The target is a PemK/MazF family toxin of a Chryseobacterium type II toxin-antitoxin system: MSFKRGQIIYHNFILPDKSESDLHPVIILSNESVTDICEMYVGLMITSSDRYAEDLFTFELEEKMILNNKLNKENRFVRLQLIAYFSCKTAQSDVKGTVKDIYMDLILDTQRERVFNEEI

The starting binder is a 119-residue nanobody: QVQLVESGGGLVQAGGSLRLSCAASGYTSAIMLEGWYRQAPGKERELVAGILVRSGNTYYADSVKGRFTISRDNAKNTVYLQMNSLKPEDTAVYYCAALVYIRGNKWYWGQGTQVTVSS

Here is the predicted structure of the unmutated complex.
Amino acid sequence: MSFKRGQIIYHNFILPDKSESDLHPVIILSNESVTDICEMYVGLMITSSDRYAEDLFTFELEEKMILNNKLNKENRFVRLQLIAYFSCKTAQSDVKGTVKDIYMDLILDTQRERVFNEEI
Amino acid sequence: QVQLVESGGGLVQAGGSLRLSCAASGYTSAIMLEGWYRQAPGKERELVAGILVRSGNTYYADSVKGRFTISRDNAKNTVYLQMNSLKPEDTAVYYCAALVYIRGNKWYWGQGTQVTVSS
Repeated sequence: MSFKRGQIIYHNFILPDKSESDLHPVIILSNESVTDICEMYVGLMITSSDRYAEDLFTFELEEKMILNNKLNKENRFVRLQLIAYFSCKTAQSDVKGTVKDIYMDLILDTQRERVFNEEI
Repeated sequence: QVQLVESGGGLVQAGGSLRLSCAASGYTSAIMLEGWYRQAPGKERELVAGILVRSGNTYYADSVKGRFTISRDNAKNTVYLQMNSLKPEDTAVYYCAALVYIRGNKWYWGQGTQVTVSS
């Protein structure tokens, strides 16, 4: 069983400033070739903390953007700079929703603009 | 603030064509996504077509693919929906919408324009 781009799953992460792992929702960004060849996923973390809501590296994820949404409404801030990678062997199989294609492309455009684009 | 002004709706016979326009004014440089939604009586509002402002990528509902074309004139800050081969099922109020991201998501909506397709 493999996850696809746009799917939201929960995965355990240990953040740099913490000693314990926490479950965090993650949007899968990577395509099937990454999984098939490298046995991994690349994704973006979602947080419930609104302390980052107005930060330049945060994209607000609305309910209408998600198909079959089972995610708690509080988990709605995509952290564009918090890129996660993890083994397909440790990934949870429970899908919490799928971000619609137009909004996946919007998230990627926004990430490129705000995180990777070098402007004066 | 962004203001959206729609035009081009009306009554047309099945098989006919209409072109909808949506002129944007205000903080238009912050618009990331524009689109057309429609709502028929007793139904939920649905996305018809969308366009990403920076990449120009377009998206269509399955029910309109091959018949409708969304486009954007960046110089005029105007988005268009060319509707060909119209069917009675396309009858709805059509809304222009824009997503702006400044300090969080902000959606702006036009007032809507009626499209009526008679058989």

The site combines a helical face (target D101 to R114), where hydrophobic I102, Y103 and L106 lie beside acidic D105 and D109, with an acid-rich stretch from target E54 to K64. The binder's CDR1 and CDR2 loops meet the helical face, and CDR3 reaches both regions. Numbering is sequential along each chain and follows no antibody scheme. All structures and binding effects here are computed, not measured.

Design 1 makes the substitution S55N in CDR2, where serine hydrogen-bonds to target D109. Predicted binding is stronger, and this becomes the current lead. N55 bonds to target D105 instead, as does binder N57, while binder R54 forms a salt bridge with target D109. The longer amide probably helps organize a polar network around these aspartates.

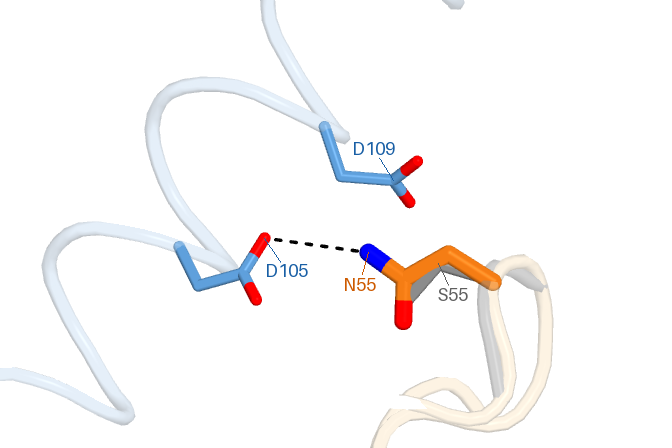
S55N beside target D105 and D109, with the old side chain gray, the new one orange and target residues blue. Throughout, dashed lines are the polar contacts of just the one model drawn; the description keeps to bonds found in a majority of the models.

Design 2 pairs N55T with R103A in CDR3, replacing a hydrogen-bond partner of target D105 and a salt-bridge partner of target E54. The pair is predicted to destabilize the complex. T55 only grazes target D109, and A103 has no steady contact. Either lost interaction could contribute.

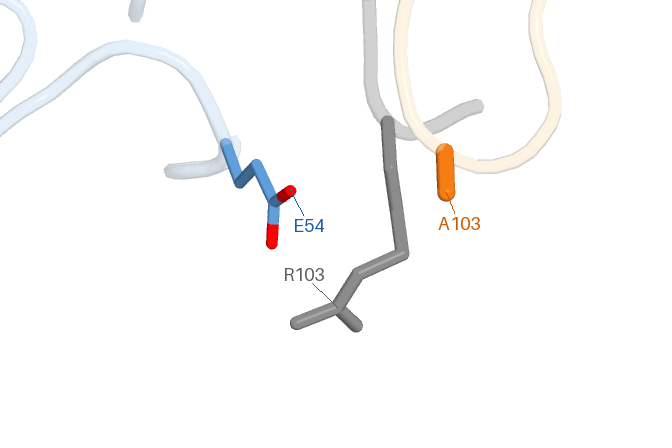
R103A beside target E54.

Design 3 combines I51V and Y59I in CDR2. I51 brushes target I102, while Y59 rests on target D101, I102 and D105 and hydrogen-bonds to D105. Predicted binding is much weaker. No reliable pose emerges, so contacts cannot explain the result.

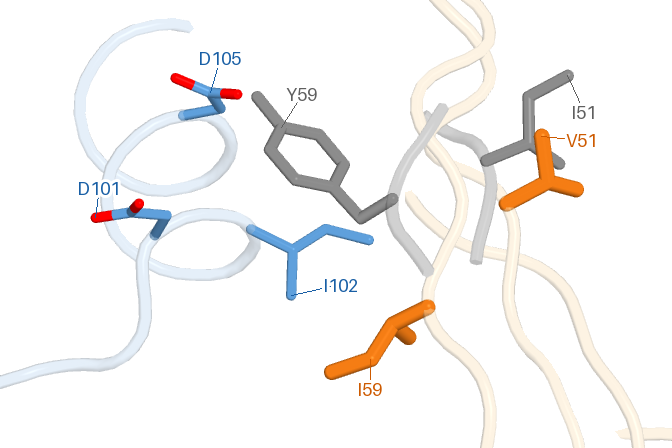
Y59I and I51V with target D101, I102 and D105.

Design 4 introduces L52I in CDR2 and Y101L in CDR3. L52 lies against target I102, D105 and L106, while Y101 contacts target R114 and bonds to the T58 backbone. Together they are predicted to stabilize the complex, and both enter the current lead. I52 keeps target D105 and L106, and L101 meets target F59 and L106 while its backbone bonds to R114. Leucine may suit this hydrophobic patch, although neither substitution is tested alone.

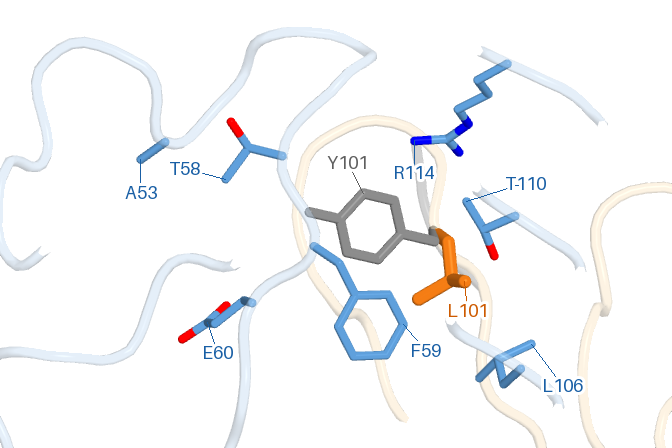
Y101L among target residues including T58, F59, L106 and R114.

Design 5 carries R54T in CDR2 and W107D in CDR3. R54 forms a salt bridge with target D109, and W107 covers target E62, K64 and Y103, hydrogen-bonding to E62. A large destabilization is predicted. T54 hydrogen-bonds to target D109, and D107 pairs with target K64 but sits close to E62. Charge repulsion, lost aromatic packing and the missing arginine plausibly outweigh the new salt bridge.

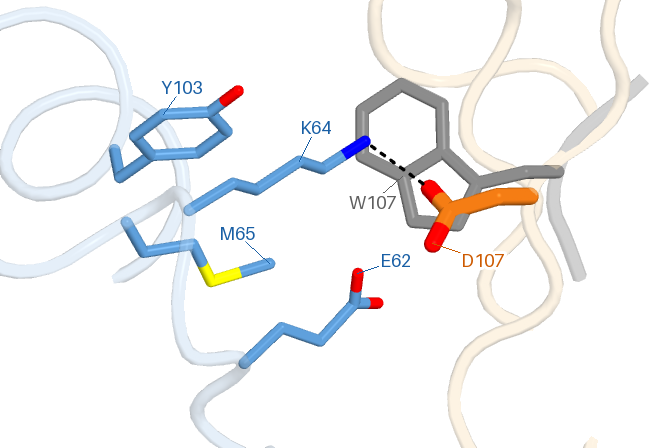
W107D with target E62, K64, M65 and Y103.

Design 6 joins Y59W to N105T in CDR3. Y59 hydrogen-bonds to target D105, and binder N105 to target E62 and the E60 backbone. Predicted binding weakens sharply. W59 contacts only target I102, T105 only target E60, and binder N55 and N57 both release target D105. Hydrogen bonds lost in both loops are the likely cost.

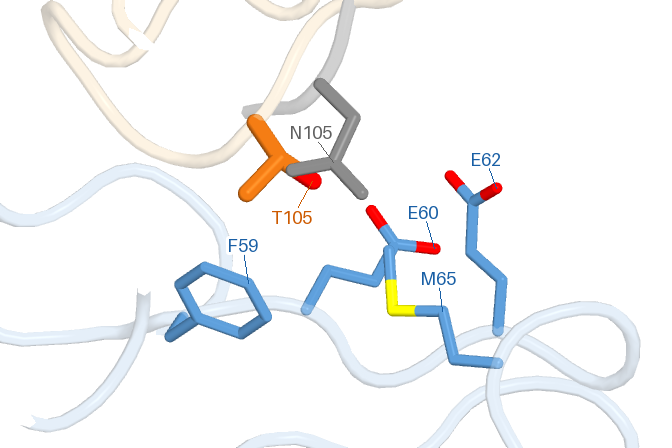
N105T with target F59, E60, E62 and M65.

Design 7 tests L33M in CDR1 with I52Q. L33 sits against target I102, Y103 and L106, and I52 against target D105 and L106. The combination is predicted to destabilize the complex greatly. The modelled pose is too uncertain to interpret, though a polar glutamine may be poorly suited to this hydrophobic contact.

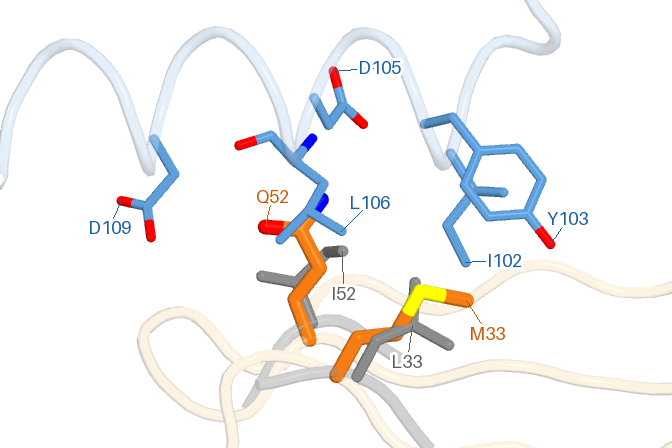
I52Q and L33M with target I102, Y103, D105, L106 and D109.

Design 8 makes the single CDR2 substitution N57D, at an amide that hydrogen-bonds to target D105. Predicted binding is weaker. D57 places a negative charge beside that aspartate, and binder N55 and Y59 also lose their bonds to it. Repulsion appears to disturb the whole network, even though side-chain size hardly changes.

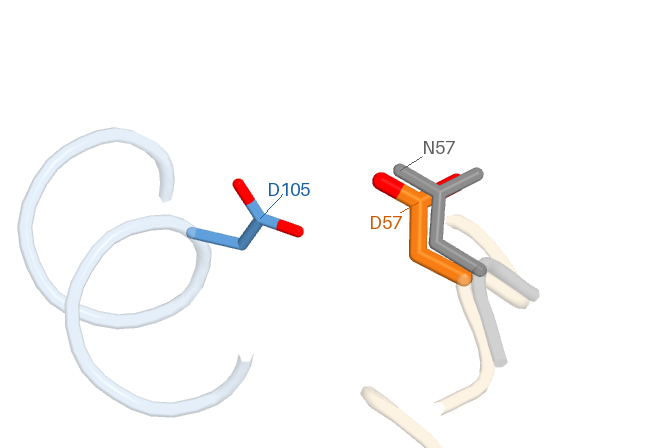
N57D beside target D105.

Design 9 alters two hydrogen-bond partners of target D105 through N55Y and Y59H. The complex is predicted to be less stable. H59 preserves the tyrosine's contacts, but Y55 turns to target D109, R112 and E113, and binder R54 loses its salt bridge with target D109. The bulky ring may displace the arginine, though a cost from histidine cannot be excluded.

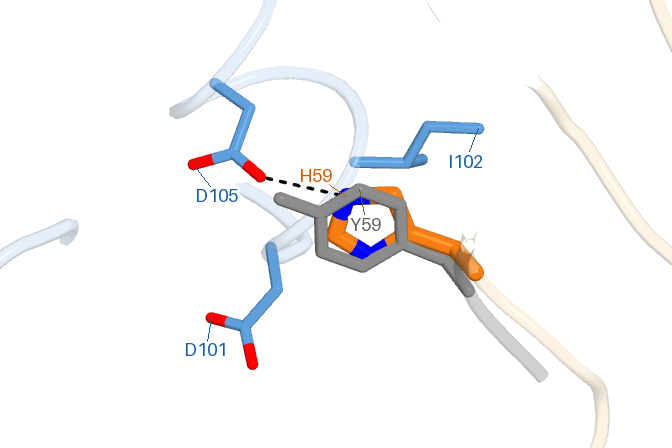
Y59H with target D101, I102 and D105.

Design 10 applies Y59K alone, replacing the ring that lies across target D101, I102 and D105. Predicted binding is far weaker. K59 forms a salt bridge with target D105 and still touches the other two, yet binder N55 and N57 lose their bonds to that aspartate. One flexible charged group seems a poor exchange for a ring and several hydrogen bonds.

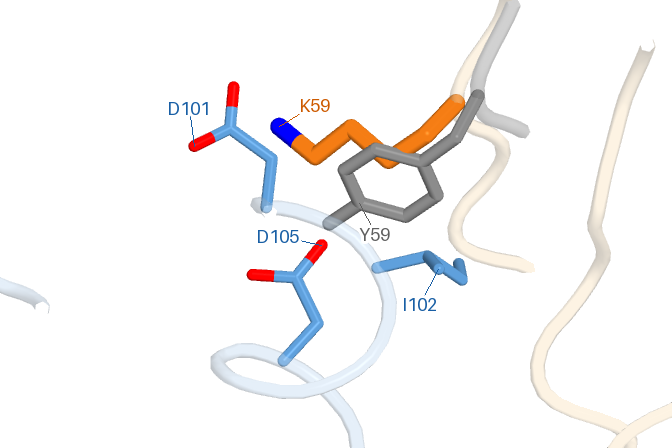
Y59K with target D101, I102 and D105.

Design 11 combines the reversion L101Y with W107Y. L101 contacts target F59, L106 and R114, and W107 spans target E62, K64 and Y103. These changes are predicted to destabilize the complex severely. Y101 trades its hydrophobic partners for bonds to the target backbone at D55 and T58. Y107 loses target Y103 and the hydrogen bond to E62, suggesting that the smaller ring cannot fully replace an indole, although both substitutions may contribute.

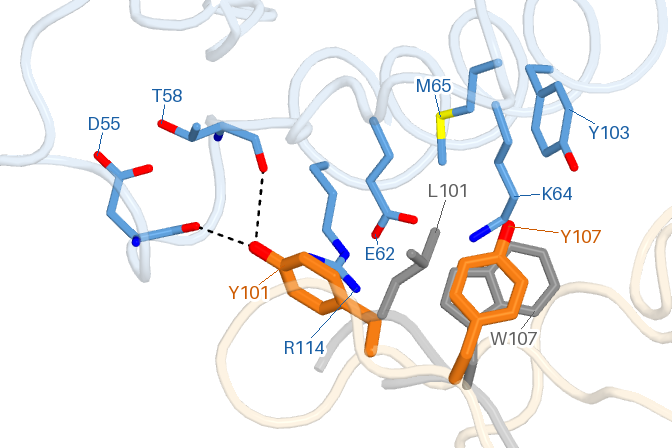
L101Y and W107Y with target residues including D55, T58, E62, K64 and Y103.

Design 12 places L99I in CDR3, where leucine makes only marginal contact with target L106. Predicted binding weakens. I99 does settle against target L106, but binder L33 loses target Y103 and binder N105 loses target E62. Branching close to the backbone may shift neighbouring residues, so that a local gain costs contacts elsewhere.

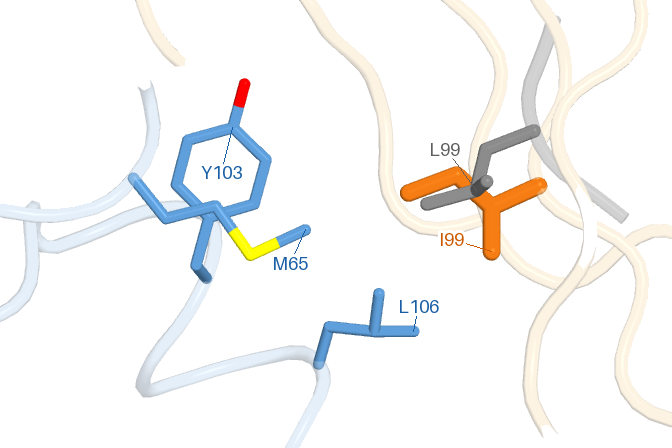
L99I with target M65, Y103 and L106.

Design 13 contains Y59M and N105H, at residues that hydrogen-bond to target D105 and to target E60 and E62, respectively. A much less stable complex is predicted. M59 touches target K100 and I102 but leaves D105, as does binder N55. H105 keeps the bond to target E62 but not the one to the E60 backbone. A disrupted CDR2 network is again a plausible cause.

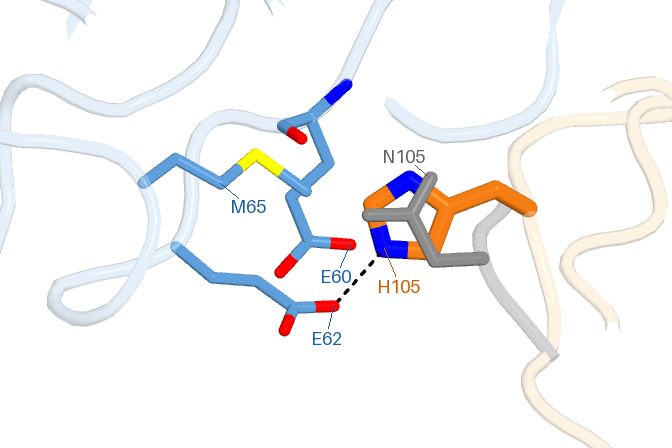
N105H with target E60, E62 and M65.

Design 14 shortens a side chain that contacts target F59 and L106, through L101V. Predicted binding is essentially unchanged, and the current lead keeps leucine. V101 retains target F59 and the backbone bond to R114, while binder M32 picks up target L106 and T110, perhaps compensating for the smaller residue.

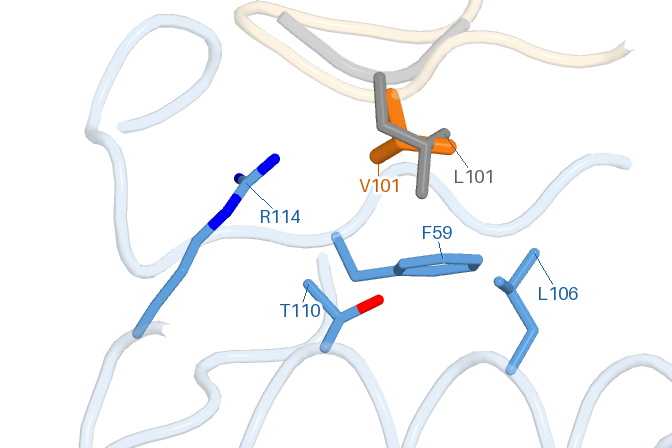
L101V with target F59, L106, T110 and R114.

Design 15 makes R103G, at an arginine that only skims target E54 in the current lead. The predicted stability of the complex stays about the same, and the substitution is not retained. Glycine makes similarly faint contact, so the arginine probably contributes little in this background.

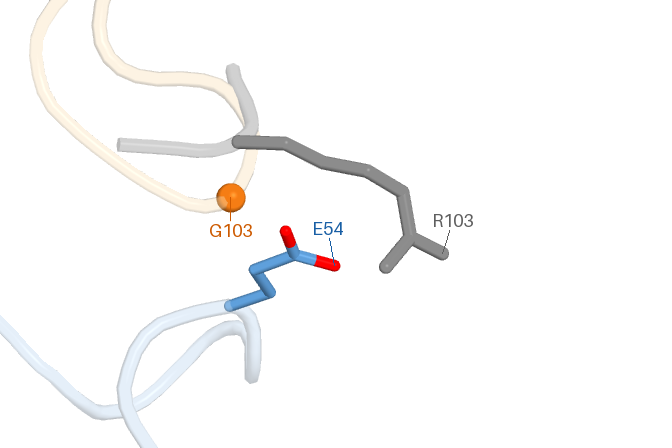
R103G beside target E54.

Design 16 brings together L99N and G104K in CDR3. L99 grazes target L106, and G104 has no steady partner. The pair is predicted to stabilize the complex, making this the current lead. N99 rests on target L106, while K104 lies along target E54 and hydrogen-bonds to the backbone of A53, D55 and T58. Binder L101 gives up target F59 and L106. Lysine's ammonium group likely suits the carbonyl oxygens of this acidic stretch, but its effect is not separated from that of L99N.

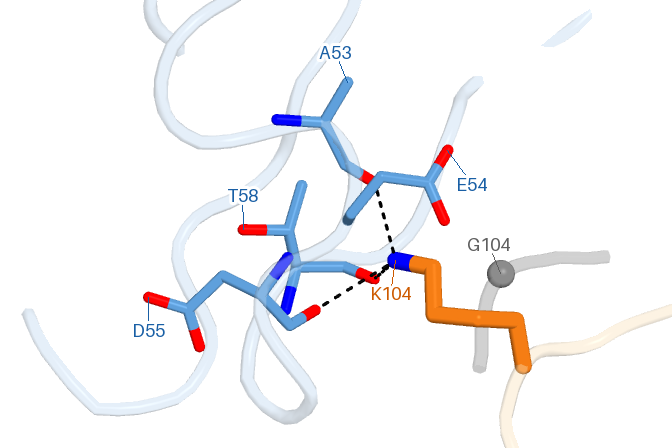
G104K with target A53, E54, D55 and T58, with the old binder laid onto the new pose.

Design 17 introduces L33F and I52T. L33 contacts target I102, Y103 and L106, and I52 contacts target D105 and L106. Predicted binding is much weaker than for the current lead. F33 loses target Y103, T52 touches only target I102, and binder Y59 no longer bonds to target D105. The altered shapes probably spoil the fit against the helix.

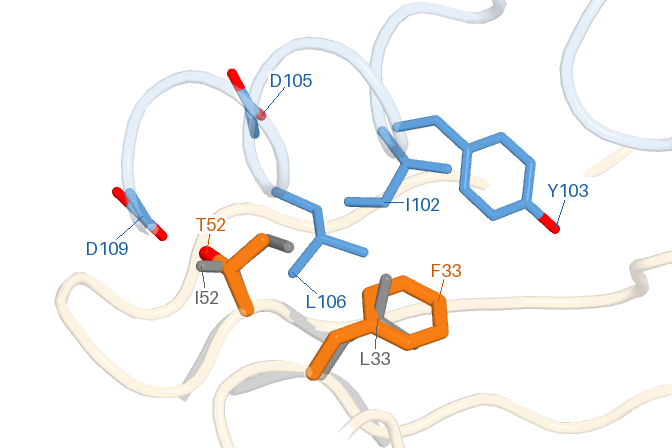
L33F and I52T with target I102, Y103, D105, L106 and D109.

Design 18 pairs E34M in CDR1 with N57K. E34 has no steady target contact, whereas N57 hydrogen-bonds to target D105. No appreciable change in binding is predicted, and neither substitution is kept. M34 likewise finds no partner, and K57 only brushes target D105. The hydrogen bond from position 57 thus seems dispensable, which fits repulsion as the problem with N57D.

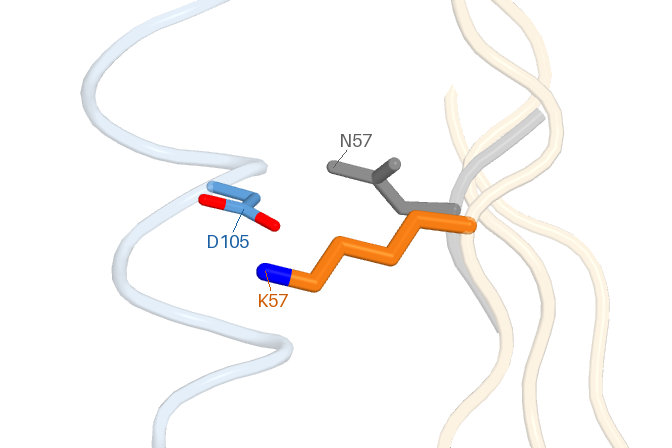
N57K beside target D105.

The best design overall is design 16, which carries L52I, S55N, L99N, Y101L and G104K. Its predicted binding is far stronger than that of the starting nanobody, and its interface is modelled with confidence.

Its sequence is: QVQLVESGGGLVQAGGSLRLSCAASGYTSAIMLEGWYRQAPGKERELVAGIIVRNGNTYYADSVKGRFTISRDNAKNTVYLQMNSLKPEDTAVYYCAANVLIRKNKWYWGQGTQVTVSS

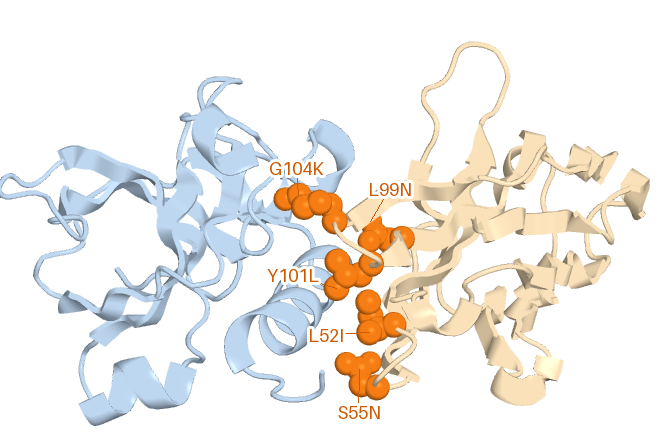
The whole final complex, with the target pale blue, the binder pale orange and side chains that differ from the start as orange spheres.

Against this target, the predictions favor aliphatic side chains at binder positions 33 and 52, covering the hydrophobic face around target L106, and neutral hydrogen-bond donors around target D105, especially binder N55 and Y59. Binder R54 supplies a positive partner for target D109. In CDR3 they favor tryptophan at 107, asparagine at 105, an aliphatic residue at 101, and N99 together with K104, although much of this evidence comes from paired substitutions. Binder positions 34, 57 and 103 tolerate some change.

The predictions disfavor acidic side chains beside target D105 or E62, every tested replacement of binder Y59, and isoleucine at binder position 99. Polar residues at binder position 52, tested only alongside changes at 33, also fare poorly. A new salt bridge or packing contact is not expected to help if it disrupts the hydrogen bonds around it.